Researcher: The target is a putative pre-16S rRNA nuclease from the Terrabacteria group: MKKYLGLDLGSKSLGLSISESGIIANSYKTLYFKNDDYFEASKIIADIMKKENFQVLVIGLPKHMNNDLGIRGEISIDFANKVKELVDVEVVLWDERTSTQAALKTMIGNNVSRKKQKTKKDELAAVIILQNYLDYKENNKNGWKSNYINNWRW

The starting design is a 63-residue minibinder: QTEEEREEIRADAEFYFLYYLYLRRLLRERKDLSPKDRASLRRQIREALREYRELAYELAASQ

In silico complex, binder last:
Amino acid sequence: MKKYLGLDLGSKSLGLSISESGIIANSYKTLYFKNDDYFEASKIIADIMKKENFQVLVIGLPKHMNNDLGIRGEISIDFANKVKELVDVEVVLWDERTSTQAALKTMIGNNVSRKKQKTKKDELAAVIILQNYLDYKENNKNGWKSNYINNWRW
Amino acid sequence: QTEEEREEIRADAEFYFLYYLYLRRLLRERKDLSPKDRASLRRQIREALREYRELAYELAASQ
């Protein structure tokens, strides 16, 4: 059974979620690092993955609705590569822009939040990212992909 | 300033209510959850609803 760490990567914050079952995601914690110091951030994540025995890191991949990979997306890709250099784990860059979960994540990102709610929102964004990935995996495993392929056949 | 705060509260309340509905749908649709995962999801549902109710109360009190 793989243990999953979900990540919403900010410019100075790491919103984290966890799934021990690989089925349901939960809030984990929010950590902070020096603004834009993604090398420090990658060491923090790698250390957590080693110490807590995580096998899979799922990182949200921000893209514009027109599929452009902006600066934030490039940062996320670089971050994933840095983590792979530090620890031998599976790293998934996850882009989910067309689901209910993506809409909820957009609502979090667009809200001006009070200071107390900011930490909770960062963790919830990470939960939504991880839960979306786990649901996709389960649907593809249990025939959702098969049903989709059957209905879409070329 | 106070209307800006009210707008923030309103937006947060909307988020938690929609998130609560999403989690309830997930609980209803996933028949294969272990007792531990089901309890976790029920806890997340209760927390989302509580956050919504607290924000809704705060908004009503600020009018």

Where do they meet?

Modeller: The binder's first helix lays F15, Y16 and Y19 across a hydrophobic patch formed by target L104, M107, I108, L124 and I128. On either side, binder D12 and R30 form salt bridges with target K121 and D135. The second helix reaches the target's stretch from E20 to N26. All structures and outcomes here are computed, and no experiment backs them.

Researcher: In the first round, does Y16->Q + R30->V bind more tightly or more loosely than the start?

Modeller: More loosely, by prediction, so both swaps are dropped. Q16 loses the tyrosine's hydrogen bond to target Q117 and only grazes L124. V30 rests against target Y148 but cannot pair with D135. Either loss could be responsible.

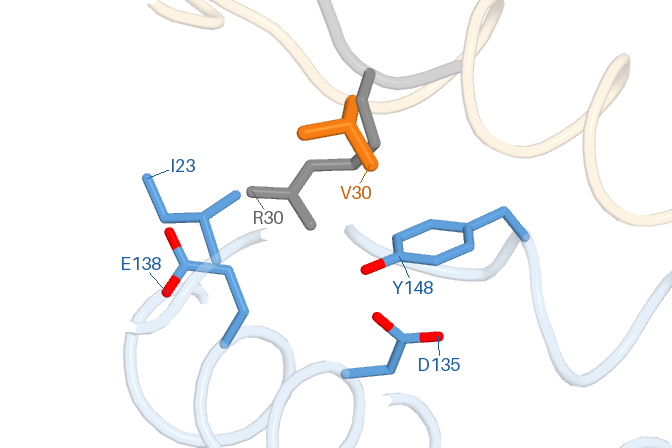
R30->V is shown near target D135 and Y148, with the old side chain gray, the new one orange and target residues blue. Dashes in these pictures mark polar contacts in a single prediction; the text goes by what most predictions agree on, which may be fewer bonds.

Researcher: I need a binder at least as good as the running best. Does E29->R clear that bar?

Modeller: Yes, it is predicted to surpass it and becomes the running best. E29, at the end of the first helix, has no steady partner, whereas R29 forms a salt bridge with target D135. A positive charge likely suits this acidic spot. Binder D12 also gains a bridge to target R114.

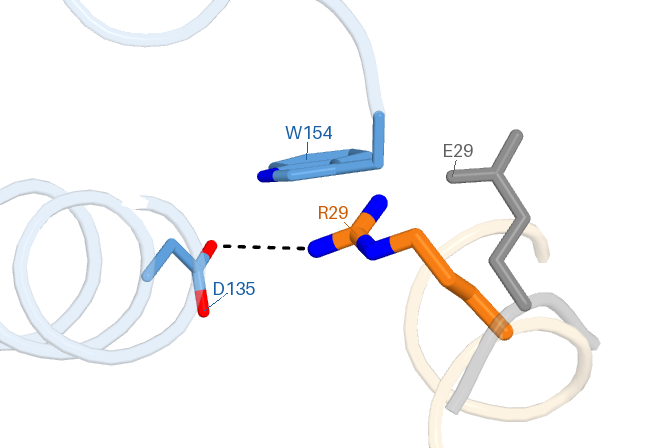
E29->R is shown with target D135 and W154.

Researcher: Should E8->H go into affinity maturation?

Modeller: It is optional, as predicted binding seems unaffected, and E8 stays. Both residues contact the target loop at N111, S113 and R114. Histidine adds a hydrogen bond to N111, but binder Y16 loses its bond to target Q117, perhaps offsetting that.

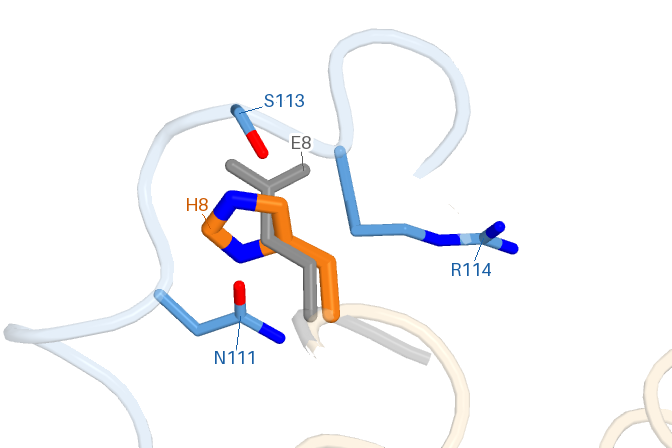
E8->H is shown with target N111, S113 and R114.

Researcher: What consequence does Y22->K have for binding?

Modeller: Essentially none is predicted, so Y22 stays. This first-helix tyrosine hydrogen-bonds to target Q101 and D135 and leans on L104 and Q131, while lysine merely brushes T100. The ring's contacts appear dispensable.

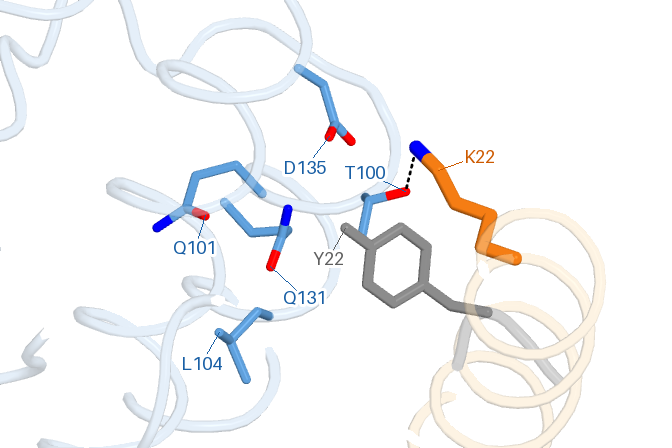
Y22->K is shown with target T100, Q101, L104 and D135.

Researcher: Does Y16->F + Y19->F tighten or loosen binding?

Modeller: It tightens predicted binding, and both swaps join R29 in the running best. F16 gives up the hydrogen bond to target Q117 and lies against K120 and L124. F19 keeps target I128 and trades L104 for L124. Rings without hydroxyls plausibly suit this greasy surface, though neither swap can be credited alone.

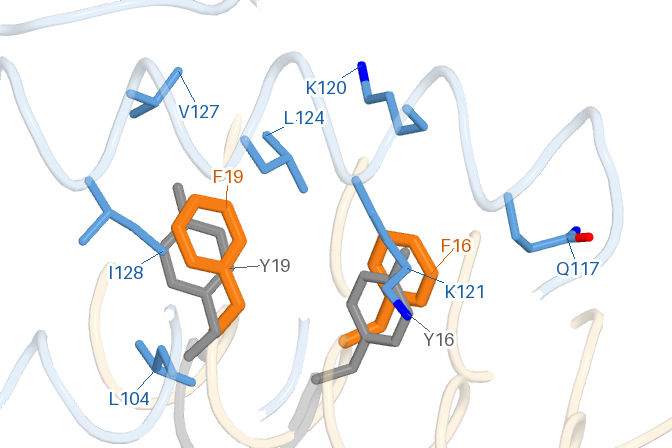
Y16->F + Y19->F is shown with target L104, Q117, K120, L124 and I128.

Researcher: Is Y22->Q at least as good as that running best?

Modeller: Yes, it is a predicted match, though not carried forward. Glutamine touches target Q101 and L104 just as tyrosine does, which suggests that no ring is needed here.

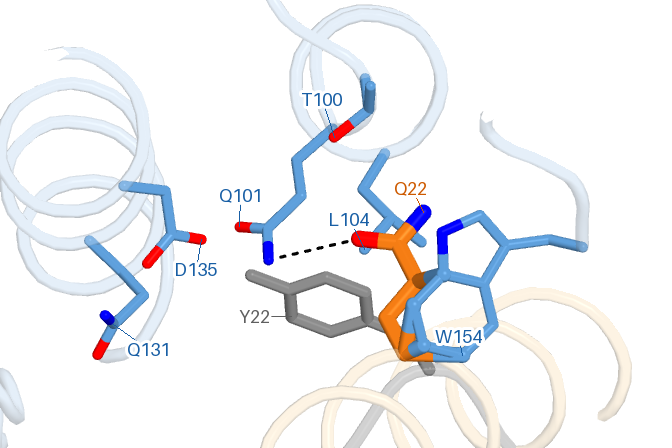
Y22->Q is shown with target Q101 and L104.

Researcher: Does D37->W belong in affinity maturation?

Modeller: No, it is predicted to undermine binding, so D37 stays. On the second helix, aspartate hydrogen-bonds to target S21 and touches I24. Tryptophan covers target E20, S21 and I24 without that bond. The links from binder K36 to target E20 and from binder Q44 to target N26 also suffer, so its bulk may disturb a polar network.

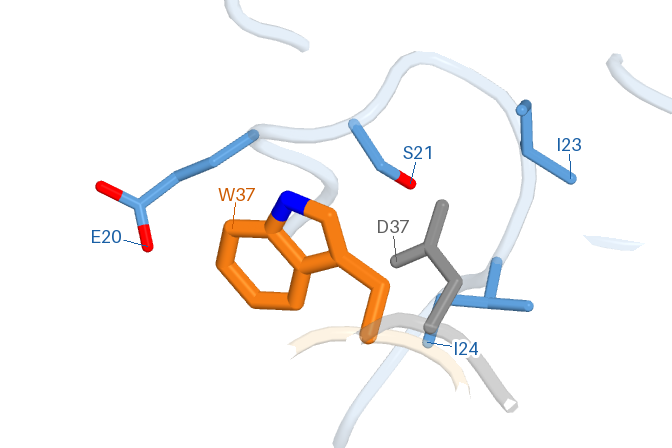
D37->W is shown with target E20, S21 and I24.

Researcher: What does F19->N do to binding?

Modeller: Modelled binding is about the same, and F19 is retained. Asparagine leaves target L124 and I128 for L104. Binder F15 picks up target I128, which may compensate.

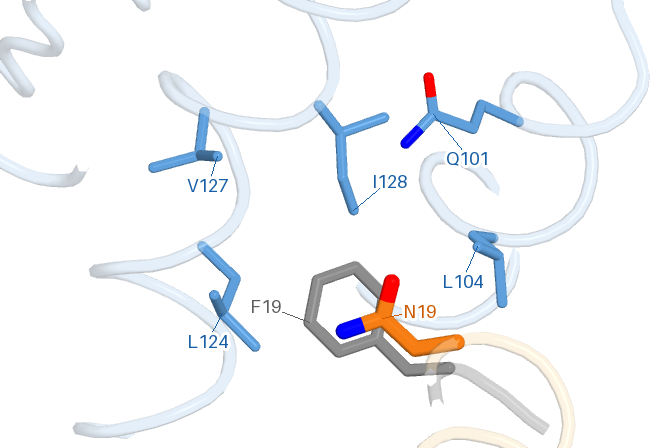
F19->N is shown with target L104, L124 and I128.

Researcher: In the next round, is S40->D + L55->N tighter or looser?

Modeller: Looser, by prediction, and neither second-helix swap is kept. D40 preserves serine's hydrogen bond to target N26. N55 replaces leucine's packing against target Q117 with a hydrogen bond to R114, while binder D12 loses its bond to target S113. Those losses may matter, but this round cannot separate the swaps.

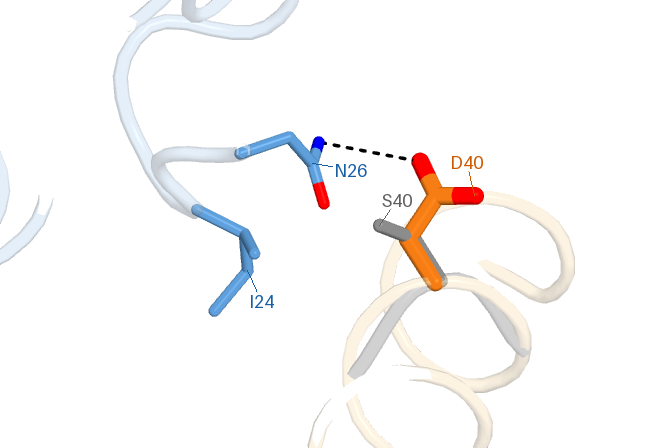
S40->D is shown with target I24 and N26.

Researcher: Does R30->Y + Q44->M measure up to the running best?

Modeller: Yes, it is computed to match it, without replacing it. With R29 present, R30 in the binder's loop only skims target I23, D135 and E138; tyrosine settles against them and hydrogen-bonds to D135. M44 still touches target N26 but loses glutamine's bonds to it and to the A25 backbone. Gain and loss may cancel, or both may be small.

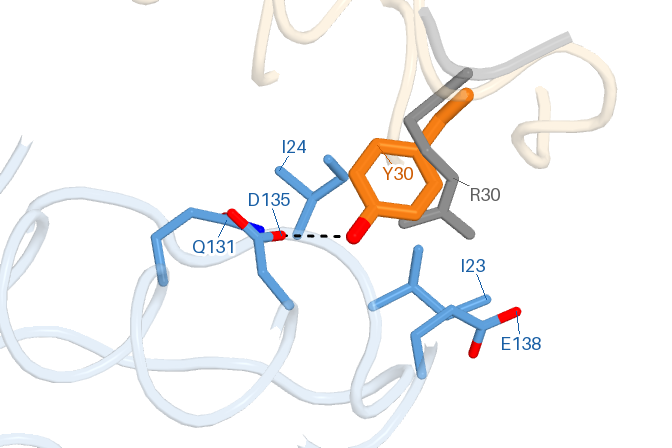
R30->Y is shown with target I23, D135 and E138.

Researcher: Should Y22->F + R30->Y go forward?

Modeller: The pair is optional, with no expected change in binding, and is left out. Y30 again bonds to target D135, and F22 keeps target Q101 and L104 while adding Q131. Even with binder Q44 intact, the extra contacts bring no evident benefit.

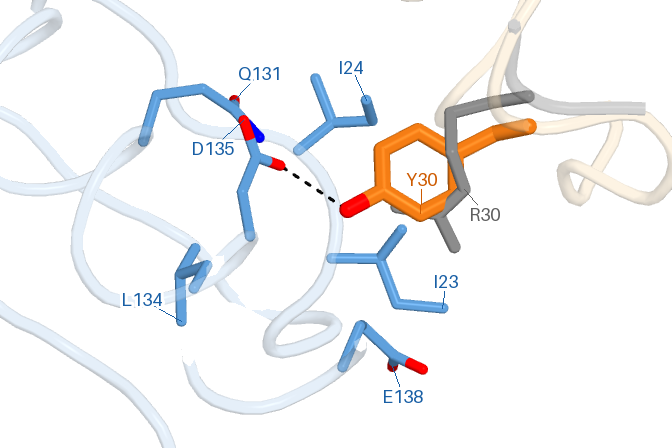
R30->Y is shown with target I23, Q131, D135 and E138.

Researcher: What is the effect of Y22->F alone?

Modeller: Predicted binding is unchanged, as is the running best. The ring still sits on target Q101 and L104 and also reaches Q131, so the hydroxyl seems to matter little.

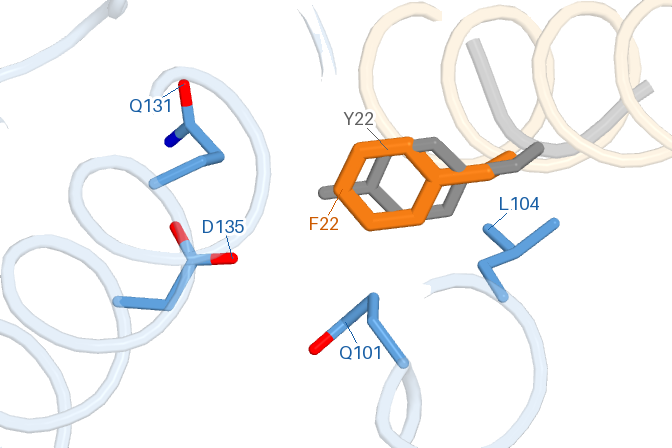
Y22->F is shown with target Q101, L104 and Q131.

Researcher: Does D12->L hold the target more tightly or more loosely?

Modeller: More loosely in the prediction, so it is rejected. From the first helix, aspartate makes a hydrogen bond to target S113 and a salt bridge with K121. Leucine can make neither, and its packing against target R114 and Q117 apparently does not repay the loss.

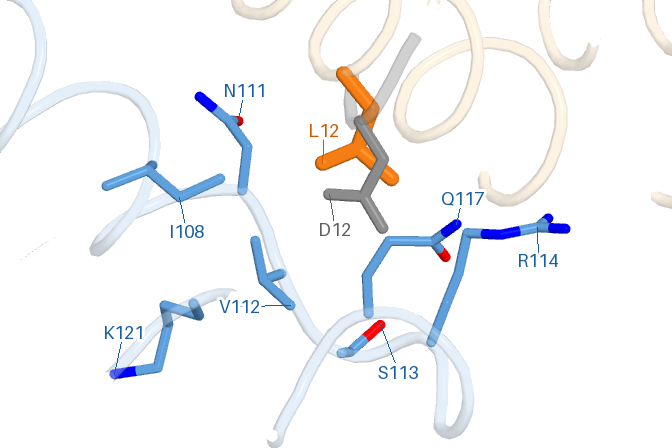
D12->L is shown with target S113, R114, Q117 and K121.

Researcher: Does Y22->F + Q44->M clear the bar set by the running best?

Modeller: Yes, it is predicted to draw level, but is not adopted. F22 adds target Q131 as before, and M44 again gives up the hydrogen bonds to target A25 and N26. Since Y22->F alone is neutral, those bonds look expendable.

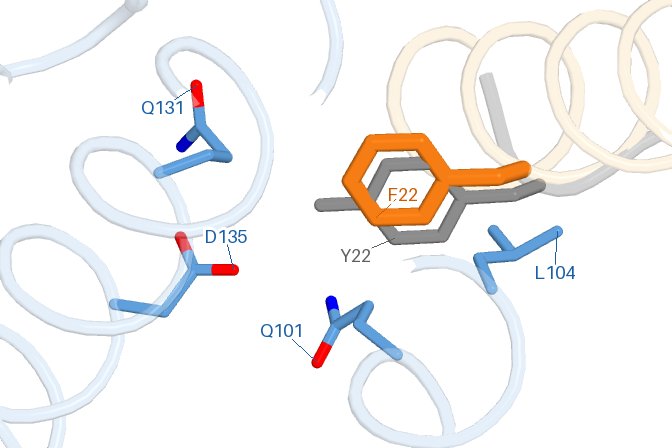
Y22->F is shown with target Q101, L104, Q131 and D135.

Researcher: Is D12->E one to include in affinity maturation?

Modeller: No, it is expected to weaken binding, so D12 stays. Glutamate keeps the bridge to target K121, but the bond to S113 disappears and the binder shifts on the target. Charge alone seems insufficient; the longer side chain probably fits less well.

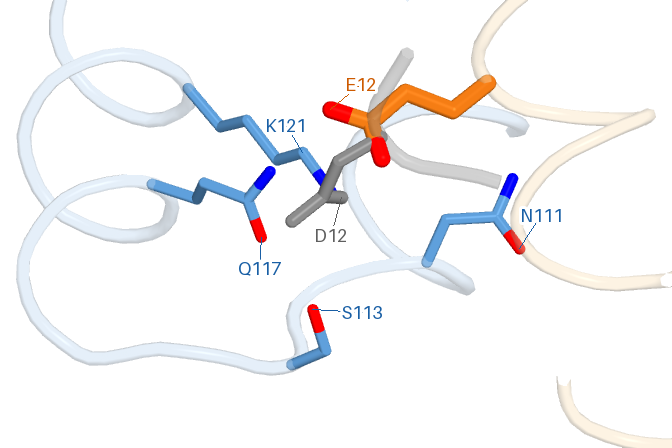
D12->E is shown with target S113 and K121.

Researcher: How does L18->G + S40->D affect binding?

Modeller: Computed binding holds steady, and the running best stands. G18 loses leucine's contact with target M107 and scarcely reaches L104, while D40 keeps the bond to target N26. That S40->D is tolerated here hints that L55->N is the costly swap in the earlier pair, although neither is tested alone.

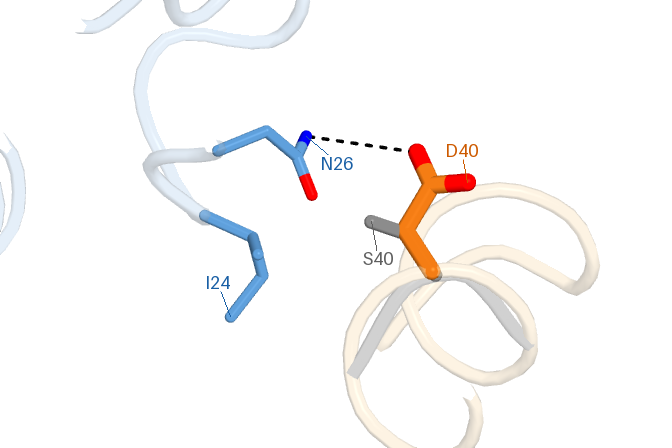
S40->D is shown beside target I24 and N26.

Researcher: Is binding tighter or looser with I9->W + D12->N?

Modeller: It is predicted to be looser, so neither swap is kept. W9 makes only glancing contact with target R114, where isoleucine packs. N12 reduces the salt bridge with target K121 to a hydrogen bond and loses S113. That fits the other swaps at binder position 12, but the tryptophan may contribute.

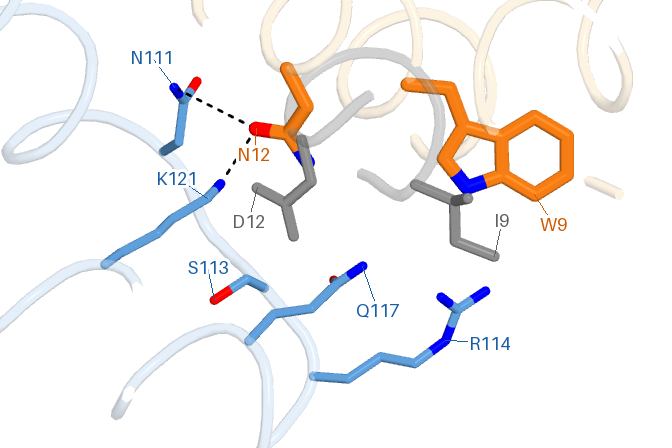
I9->W + D12->N is shown with target S113, R114 and K121.

Researcher: Which design is best overall?

Modeller: The one carrying Y16->F + Y19->F + E29->R. It is predicted to bind far better than the start, and its interface is modelled with confidence: QTEEEREEIRADAEFFFLFYLYLRRLLRRRKDLSPKDRASLRRQIREALREYRELAYELAASQ

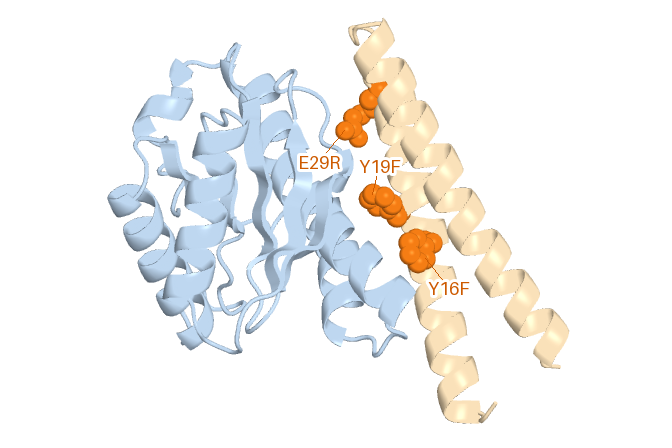
The final complex is shown with the target pale blue, the binder pale orange and the side chains that differ from the start as orange spheres.

Researcher: What does this target want from a binder?

Modeller: The predictions favor a hydrophobic centre flanked by matched charges. Binder F15, F16 and F19 cover the patch around target L124. Phenylalanines at 16 and 19 are favored over tyrosines as a pair, although 19 tolerates asparagine and F15 is never varied. On one flank, they favor arginine at binder 29, facing target D135. On the other, they favor aspartate at binder 12, whose short acidic side chain engages both target S113 and K121.

On the second helix, the predictions favor keeping the small, polar D37 beside target S21 and, less certainly, L55 against target Q117. Binder position 22 accepts varied side chains, and H8, G18, Y30, D40 and M44 each appear in variants that come out level. The changes to avoid are lengthening or neutralizing D12, putting tryptophan at 37, and stripping away the ring at 16 together with the salt bridge to target D135.